The target is an RNA polymerase sigma factor from Lactobacillaceae, a type of protein that directs the polymerase to promoters. The site is mostly helical, with a patch of hydrophobic side chains among many lysines and arginines.

Target sequence: MELRGYLIKRGASLEVAEDIVQDTFMKVLEMELVLPPEKLRPYLYRIVWSTYIDWCRRENRWEQLVNEALGPNLETTSFPTSPFLIELTGSLRRLRPHEQQLLVYRYHQRWSMRRIARVLGTSPAAVKMRLQRLQRKLRKYLEED

The starting design is a 63-residue minibinder with two helices: NNLSPEKEALIDAAVTVEDHIEFLENLMKFAKEDGDEEKYQYFKEHYEKKEELLKKLEELIQQ

Modelled complex:
């Protein structure tokens, strides 16, 4: 399967490409999509590319948020141009210390899933699930205000 | 902040189903761009089942 190489040639790191391709095949299996390989394969190339672009966009957004709210210099713009930034900073600070540290590892220090997993004594898949859970938890906090 | 283990499991399931929905939306979009009505309907049927499942999960999370 050449989906990994496809993403790498287009700028994805090996780790990110492996993660996206693995998740894509897991989704195909979990959803029990039954199509001839020659008919499914072109869709898989388009889907891994779309997924990578969306991932870059989400990662950039999260890096900005975490650096502003949880970075070492949290005395960022204390005169915010938007009440949204104040509420988001407060929501991030209400997370448990180890949850905040996970976001700092990932988005401020830009550690790989593998490096975080090693430090936490868990698997990269478990780190990914914890990050997704935190992101959803924060979305719910923001929707409640 | 204080999520029960049961509510955490429901949220994990909802995250997974949301990922499936996004995947299927992209497949439907690509099938539509290609004019492949048979594949579009195939993906749409899976999409509708996942949307029903997500609604049920969200109701359970709200309890």
């Amino acid at each position: 399967m050449e989906l990994r190489g496809y993403l790498i040639k287009r700028g994805a790191s090996l780790e990110v490409a492996e993660d996206i391709v693995q998740d894509t095949f897991m989704k195909v299996l979990e959803m029990e999509l039954v199509l001839p390989p020659e008919k499914l394969r072109p869709y898989l190339y388009r889907i891994v590319w779309s997924t990578y672009i969306d991932w870059c966009r989400r990662e950039n957004r999260w890096e900005q948020l975490v650096n502003e709210a949880l970075g070492p210099n949290l005395e960022t713009t204390s005169f915010p141009t938007s009440p949204f930034l104040i509420e988001l900073t407060g929501s991030l600070r209400r997370l448990r210390p180890h949850e905040q540290q996970l976001l700092v590892y990932r988005y401020h220090q830009r550690w790989s899933m593998r490096r975080i997993a090693r430090v936490l004594g868990t698997s990269p898949a478990a780190v990914k699930m914890r990050l997704q859970r935190l992101q959803r938890k924060l979305r719910k906090y923001l929707e409640e205000d | 902040n204080n999520l029960s283990p049961e509510k955490e499991a429901l949220i994990d399931a909802a995250v997974t189903v949301e990922d499936h929905i996004e995947f299927l939306e992209n497949l439907m979009k690509f099938a539509k761009e290609d004019g492949d009505e048979e594949k579009y309907q195939y993906f749409k049927e899976h999409y509708e089942k996942k949307e029903e499942l997500l609604k049920k999960l969200e109701e359970l999370i709200q309890q």

The target's hydrophobic patch includes Met31, Leu33, Leu35, Tyr43 and Ile47, while a later helical stretch supplies Gln132, Arg133 and Arg136. All structures and effects on binding here are computed, not measured, and reflect how a structure prediction model judges the interface. Each mutant is made from the running best and compared with it.

## Mutant 1: position 43

Tyrosine in place of the binder's Phe43 is predicted to weaken binding greatly. The phenylalanine, on helix 2, rests against target Leu35 and Tyr43, but the mutant cannot be placed reliably. An added hydroxyl may be hard to accommodate in this hydrophobic contact.

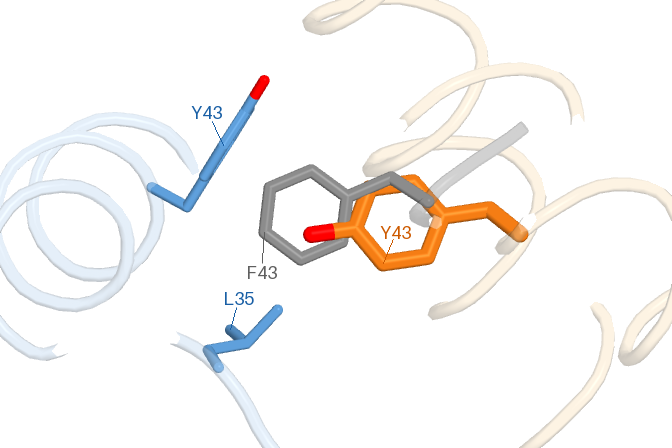
Tyrosine (new, orange) in place of binder Phe43 (old, gray), with target Leu35 and Tyr43 (blue). Dashes in these pictures mark polar contacts in a single prediction; the description keeps to bonds found in a majority of the models.

## Mutant 2: position 30

With asparagine in place of Phe30, predicted binding is far weaker. The ring, on helix 1, lies against target Tyr43, Arg46 and Ile47. The mutant has no dependable pose, and a small polar amide probably cannot cover that surface.

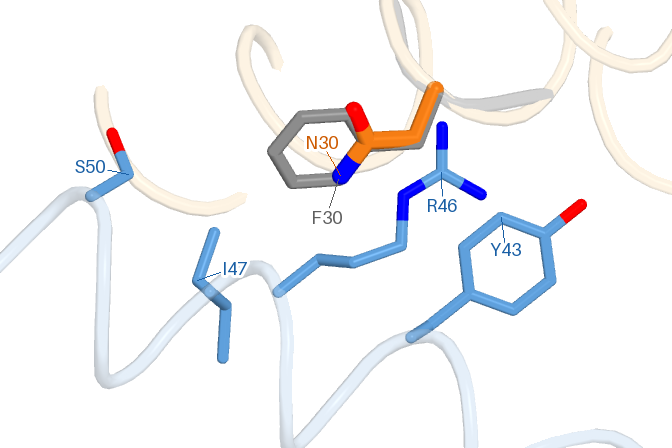
Asparagine in place of Phe30, overlaid on the earlier pose, with target Tyr43, Arg46 and Ile47.

## Mutant 3: position 23

Leucine in place of Phe23 leaves predicted affinity about the same and is not kept. The ring, on helix 1, touches target Thr24, Lys27, Val28, Met31 and Ile47. Leucine still reaches Lys27, Met31 and Ile47, which may be the packing that matters most.

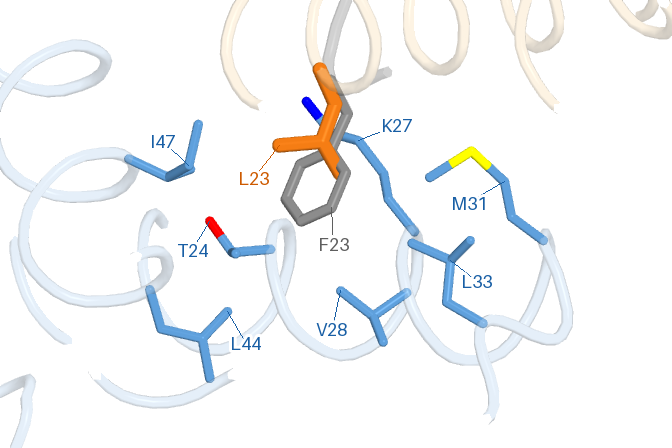
Leucine in place of Phe23, with target Thr24, Lys27, Val28, Met31 and Ile47.

## Mutant 4: positions 11, 15 and 50

This mutant has arginine in place of Ile11, alanine in place of Val15 and asparagine in place of Lys50, and predicted affinity falls sharply. Beforehand, Val15 meets target Gln132, Lys50 grazes target Met31, and Ile11 has no lasting contact. Lost packing is plausible, but the new pose is uncertain and no single substitution can be blamed.

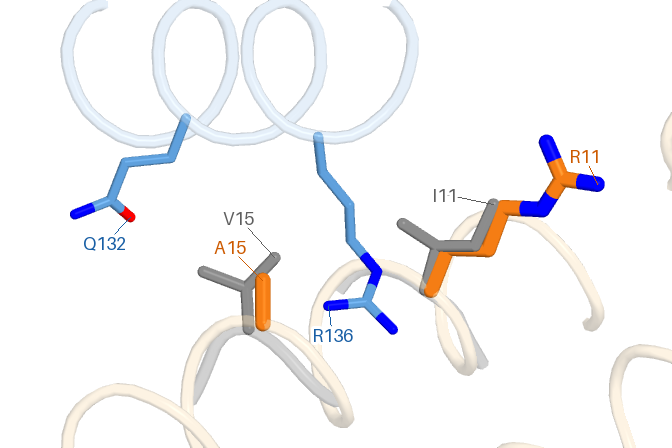
Alanine in place of Val15 and arginine in place of Ile11, overlaid on the earlier pose, with target Gln132 and Arg136.

## Mutant 5: positions 12 and 30

With alanine in place of Asp12 and methionine in place of Phe30, the design is less likely to bind, by the model. It gives up both the aromatic ring and the carboxylate that pairs with target Arg133. Either loss could matter, and no trustworthy pose emerges.

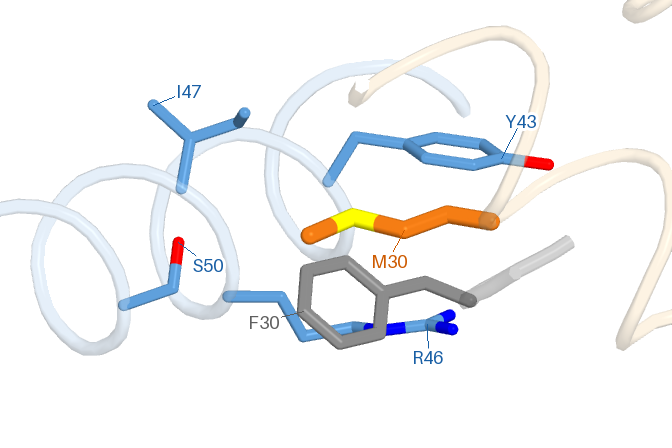
Methionine in place of Phe30, with target Tyr43, Arg46 and Ile47.

## Mutant 6: position 62

Serine in place of Gln62 makes little difference to predicted binding. Neither residue, near the end of helix 2, holds a steady contact with the target. Glutamine stays.

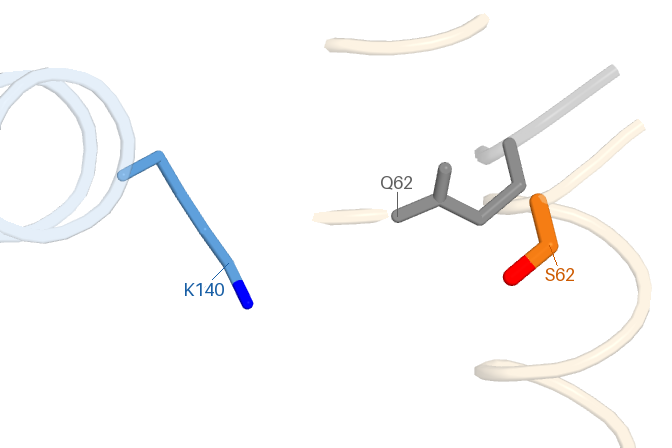
Serine in place of Gln62, with target Lys140.

## Mutant 7: positions 15 and 31

Aspartate in place of Val15, with phenylalanine in place of Ala31, is inferior by the score. The original residues sit against target Gln132 and Tyr43, respectively. A charge may not suit the first spot, or a ring may crowd the second, though the mutant's placement is too doubtful to tell.

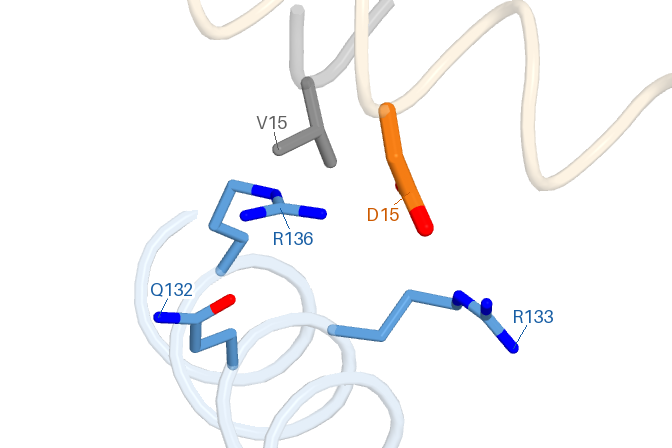
Aspartate in place of Val15, with target Gln132, Arg133 and Arg136.

## Mutant 8: position 39

Leucine in place of the binder's Lys39 is predicted to strengthen binding. The lysine, on helix 2, touches target Leu35 but also lies close to the target's own Lys39. Leucine keeps the Leu35 contact and adds target Tyr43, which gains a hydrogen bond from binder Asp34 while losing its packing with binder Ala31. Trading charge repulsion for hydrophobic contact likely explains the gain, and this becomes the running best.

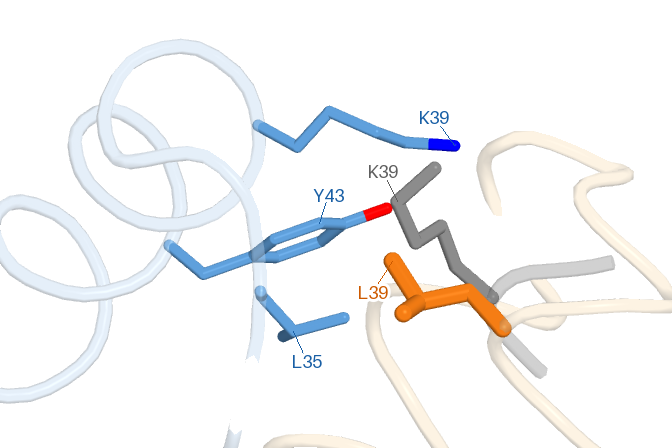
Leucine in place of binder Lys39, with target Leu35, Lys39 and Tyr43.

## Mutant 9: positions 23 and 50

With lysine in place of Phe23 and arginine in place of Lys50, predicted affinity falls. No convincing pose is found. Putting a charge against target Met31 and Ile47 at position 23 seems costly, but the arginine may also contribute.

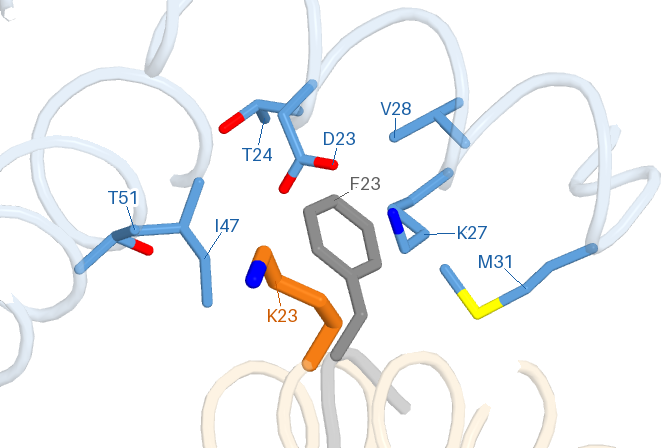
Lysine in place of Phe23, with target Lys27, Met31 and Ile47.

## Mutant 10: position 36

Leucine in place of Asp36 makes the design much less likely to bind, by the model. This loop aspartate only brushes target Lys39 and Tyr43, and the mutant's pose is unresolved, so contacts do not explain so large a drop. Aspartate may help shape the turn between the helices.

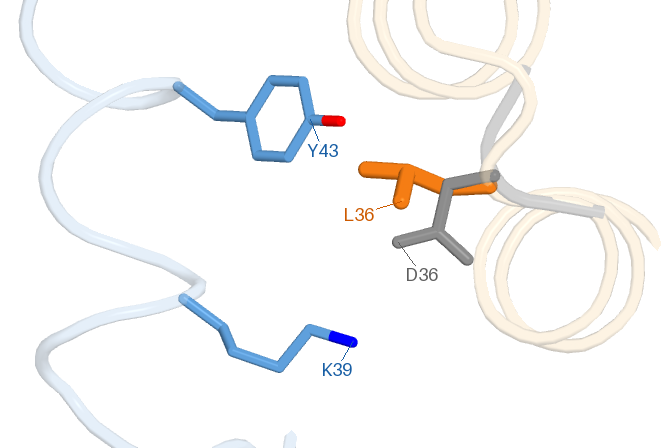
Leucine in place of Asp36, overlaid on the earlier pose, with target Lys39 and Tyr43.

## Mutant 11: positions 23, 30 and 42

Asparagine in place of Phe23, leucine in place of Phe30 and asparagine in place of Tyr42 give far weaker predicted binding. Both central rings go, along with a tyrosine that touches target Leu33 and Leu35 and hydrogen-bonds to the Val34 backbone. The model cannot settle on a pose, perhaps because so much packing surface disappears at once.

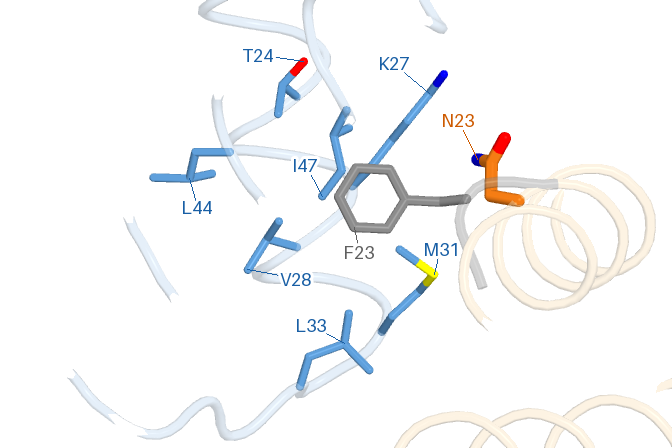
Asparagine in place of Phe23, with target Lys27, Met31 and Ile47.

## Mutant 12: position 33

With lysine in place of Glu33, predicted affinity holds roughly level. The glutamate's salt bridge to target Arg46 is lost and lysine finds no steady partner. That bridge seems dispensable, possibly because binder Asp34 also pairs with Arg46. The substitution is not carried forward.

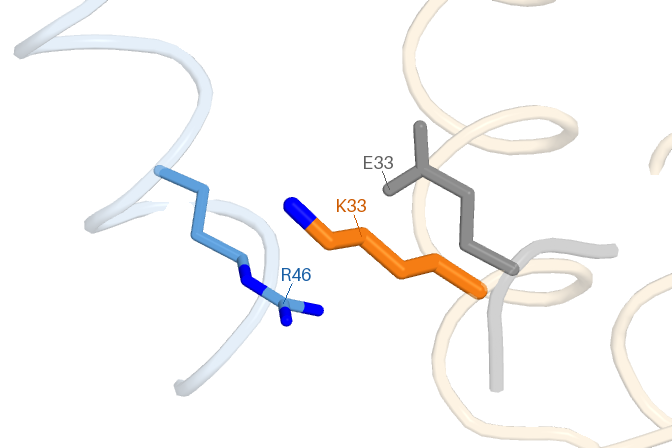
Lysine in place of Glu33, with target Arg46.

## Mutant 13: positions 1, 13 and 15

This mutant has glycine in place of Asn1, arginine in place of Ala13 and isoleucine in place of Val15, and it is superior by the score. Neither Gly1 nor Arg13 engages the target steadily, and isoleucine leans on target Arg136, as valine does by this stage. Its extra bulk may help, but the contacts reveal no clear cause. All three join the running best.

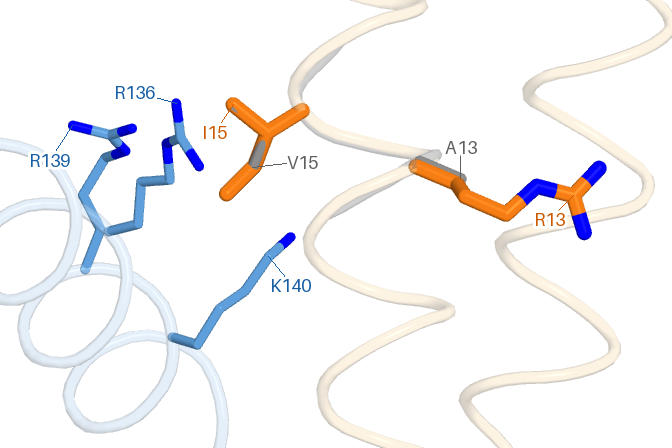
Isoleucine in place of Val15 and arginine in place of Ala13, the old binder overlaid on the new pose, with target Arg136, Arg139 and Lys140.

## Mutant 14: position 26

With methionine in place of Asn26, predicted affinity rises. Asparagine, on helix 1, scarcely reaches target Ile47 and Ser50, whereas methionine settles against both. A longer, nonpolar side chain probably fills this edge of the patch better. Elsewhere, binder Leu24 gains contact with target Leu33, and binder Tyr42 leaves target Leu35. The methionine is kept.

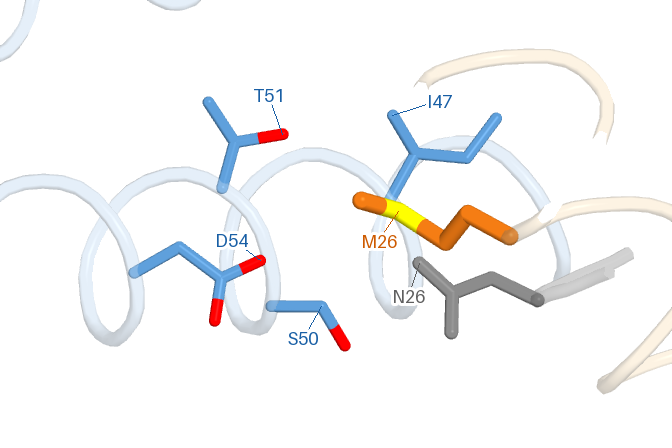
Methionine in place of Asn26, with target Ile47 and Ser50.

## Mutant 15: position 42

Methionine in place of Tyr42 is about equal by the score. The hydrogen bond to the backbone of target Val34 disappears, leaving only glancing contact with Leu33 and Val34. That bond apparently adds little, though tyrosine remains in the running best.

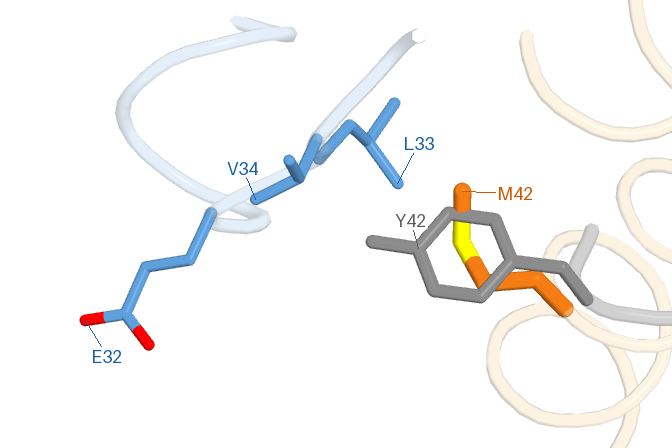
Methionine in place of Tyr42, with target Glu32, Leu33 and Val34.

## Mutant 16: position 36

Serine in place of Asp36 is predicted to weaken binding. In the running best, the aspartate now forms a salt bridge with target Lys39, while serine merely skims target Tyr43, and some packing elsewhere is lost. Since leucine also fares poorly, aspartate's charge, its fit to the loop, or both seem to matter.

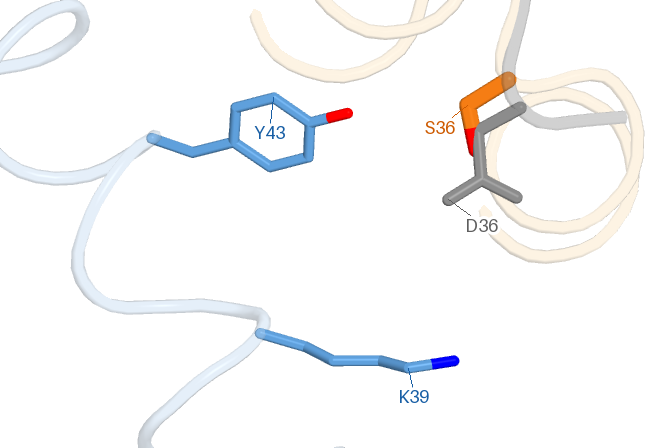
Serine in place of Asp36, with target Lys39 and Tyr43.

## Mutant 17: positions 15, 24 and 30

With leucine in place of Ile15, methionine in place of Leu24 and tryptophan in place of Phe30, predicted binding is much weaker. Position 15 loses target Gln132 and Arg133, and position 24 loses target Leu33. Tryptophan keeps the old ring's partners and adds target Ser50, but binder Met26 comes off target Ile47, and binder Glu18 loses its salt bridge to target Arg136. All three substitutions stay hydrophobic, suggesting a problem of shape, though their effects cannot be separated.

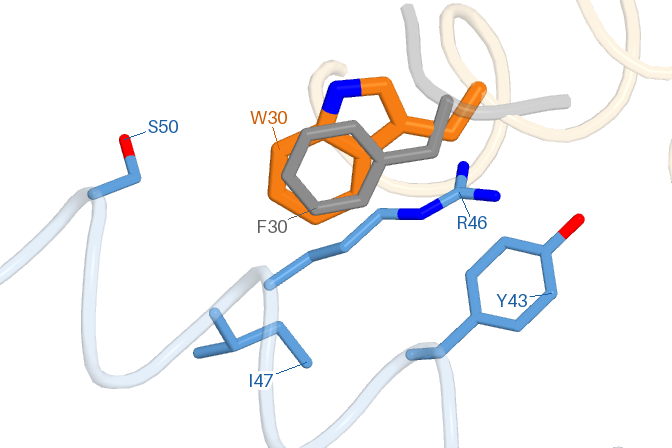
Tryptophan in place of Phe30, with target Tyr43, Arg46, Ile47 and Ser50.

## Mutant 18: positions 22 and 52

Aspartate in place of Glu22 and lysine in place of Glu52 make the design more likely to bind, by the model. Glu22 only grazes target Arg58, and neither new residue has a steady target contact. Binder Glu18 gains packing against target Arg136, but the cause of the improvement is unclear. Both substitutions are kept.

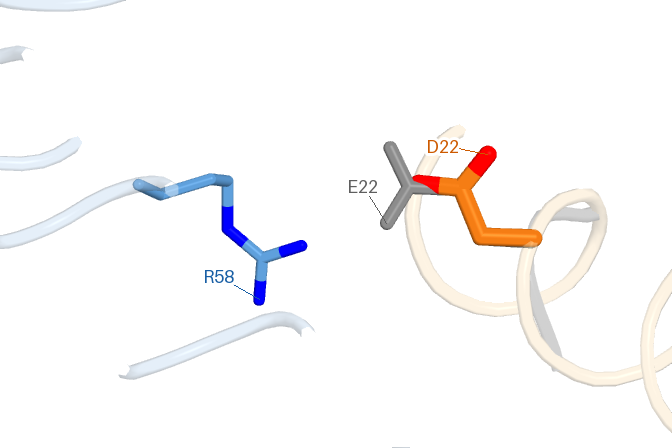
Aspartate in place of Glu22, with target Arg58.

## What the predictions favor

Mutant 18 is the best design overall, with far stronger predicted binding than the start and a confidently modelled interface. It carries Gly1, Arg13, Ile15, Asp22, Met26, Leu39 and Lys52.

Final sequence: GNLSPEKEALIDRAITVEDHIDFLEMLMKFAKEDGDEELYQYFKEHYEKKEKLLKKLEELIQQ

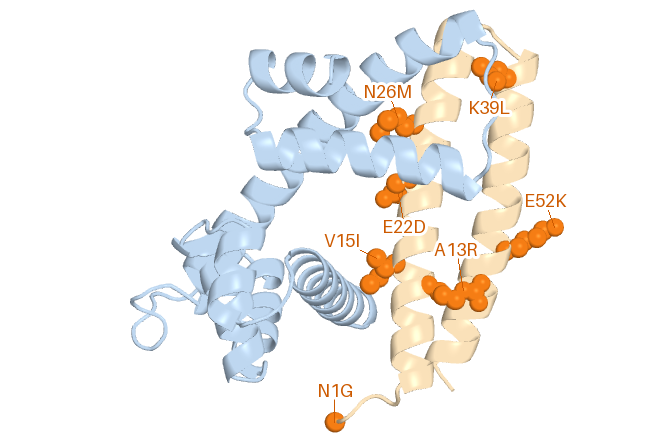
The final complex, with the target pale blue, the binder pale orange and side chains that differ from the start as orange spheres.

The predictions favor a hydrophobic binder face over the target's Met31, Leu33, Leu35, Tyr43 and Ile47. Single substitutions support phenylalanine at binder positions 30 and 43, methionine at 26 and leucine at 39, while 23 accepts phenylalanine or leucine. Binder Leu24 and Leu27 complete that face. Ile15 lies against target Gln132, Arg133 and Arg136, though its contribution is never isolated.

Around this core, the favored design sets acidic side chains against the target's positive charges. Binder Asp36, paired with target Lys39, has the clearest support. Binder Asp12, Glu18 and Asp34 also form salt bridges, while the bridge from Glu33 and the hydrogen bond from Tyr42 appear optional.

The predictions argue against lysine at binder position 39, a small polar residue at 30, a hydroxyl on the ring at 43, and giving up Asp36. Combined mutants also suggest, less firmly, avoiding polar or charged residues at 23 and not assuming that one hydrophobic shape can stand in for another.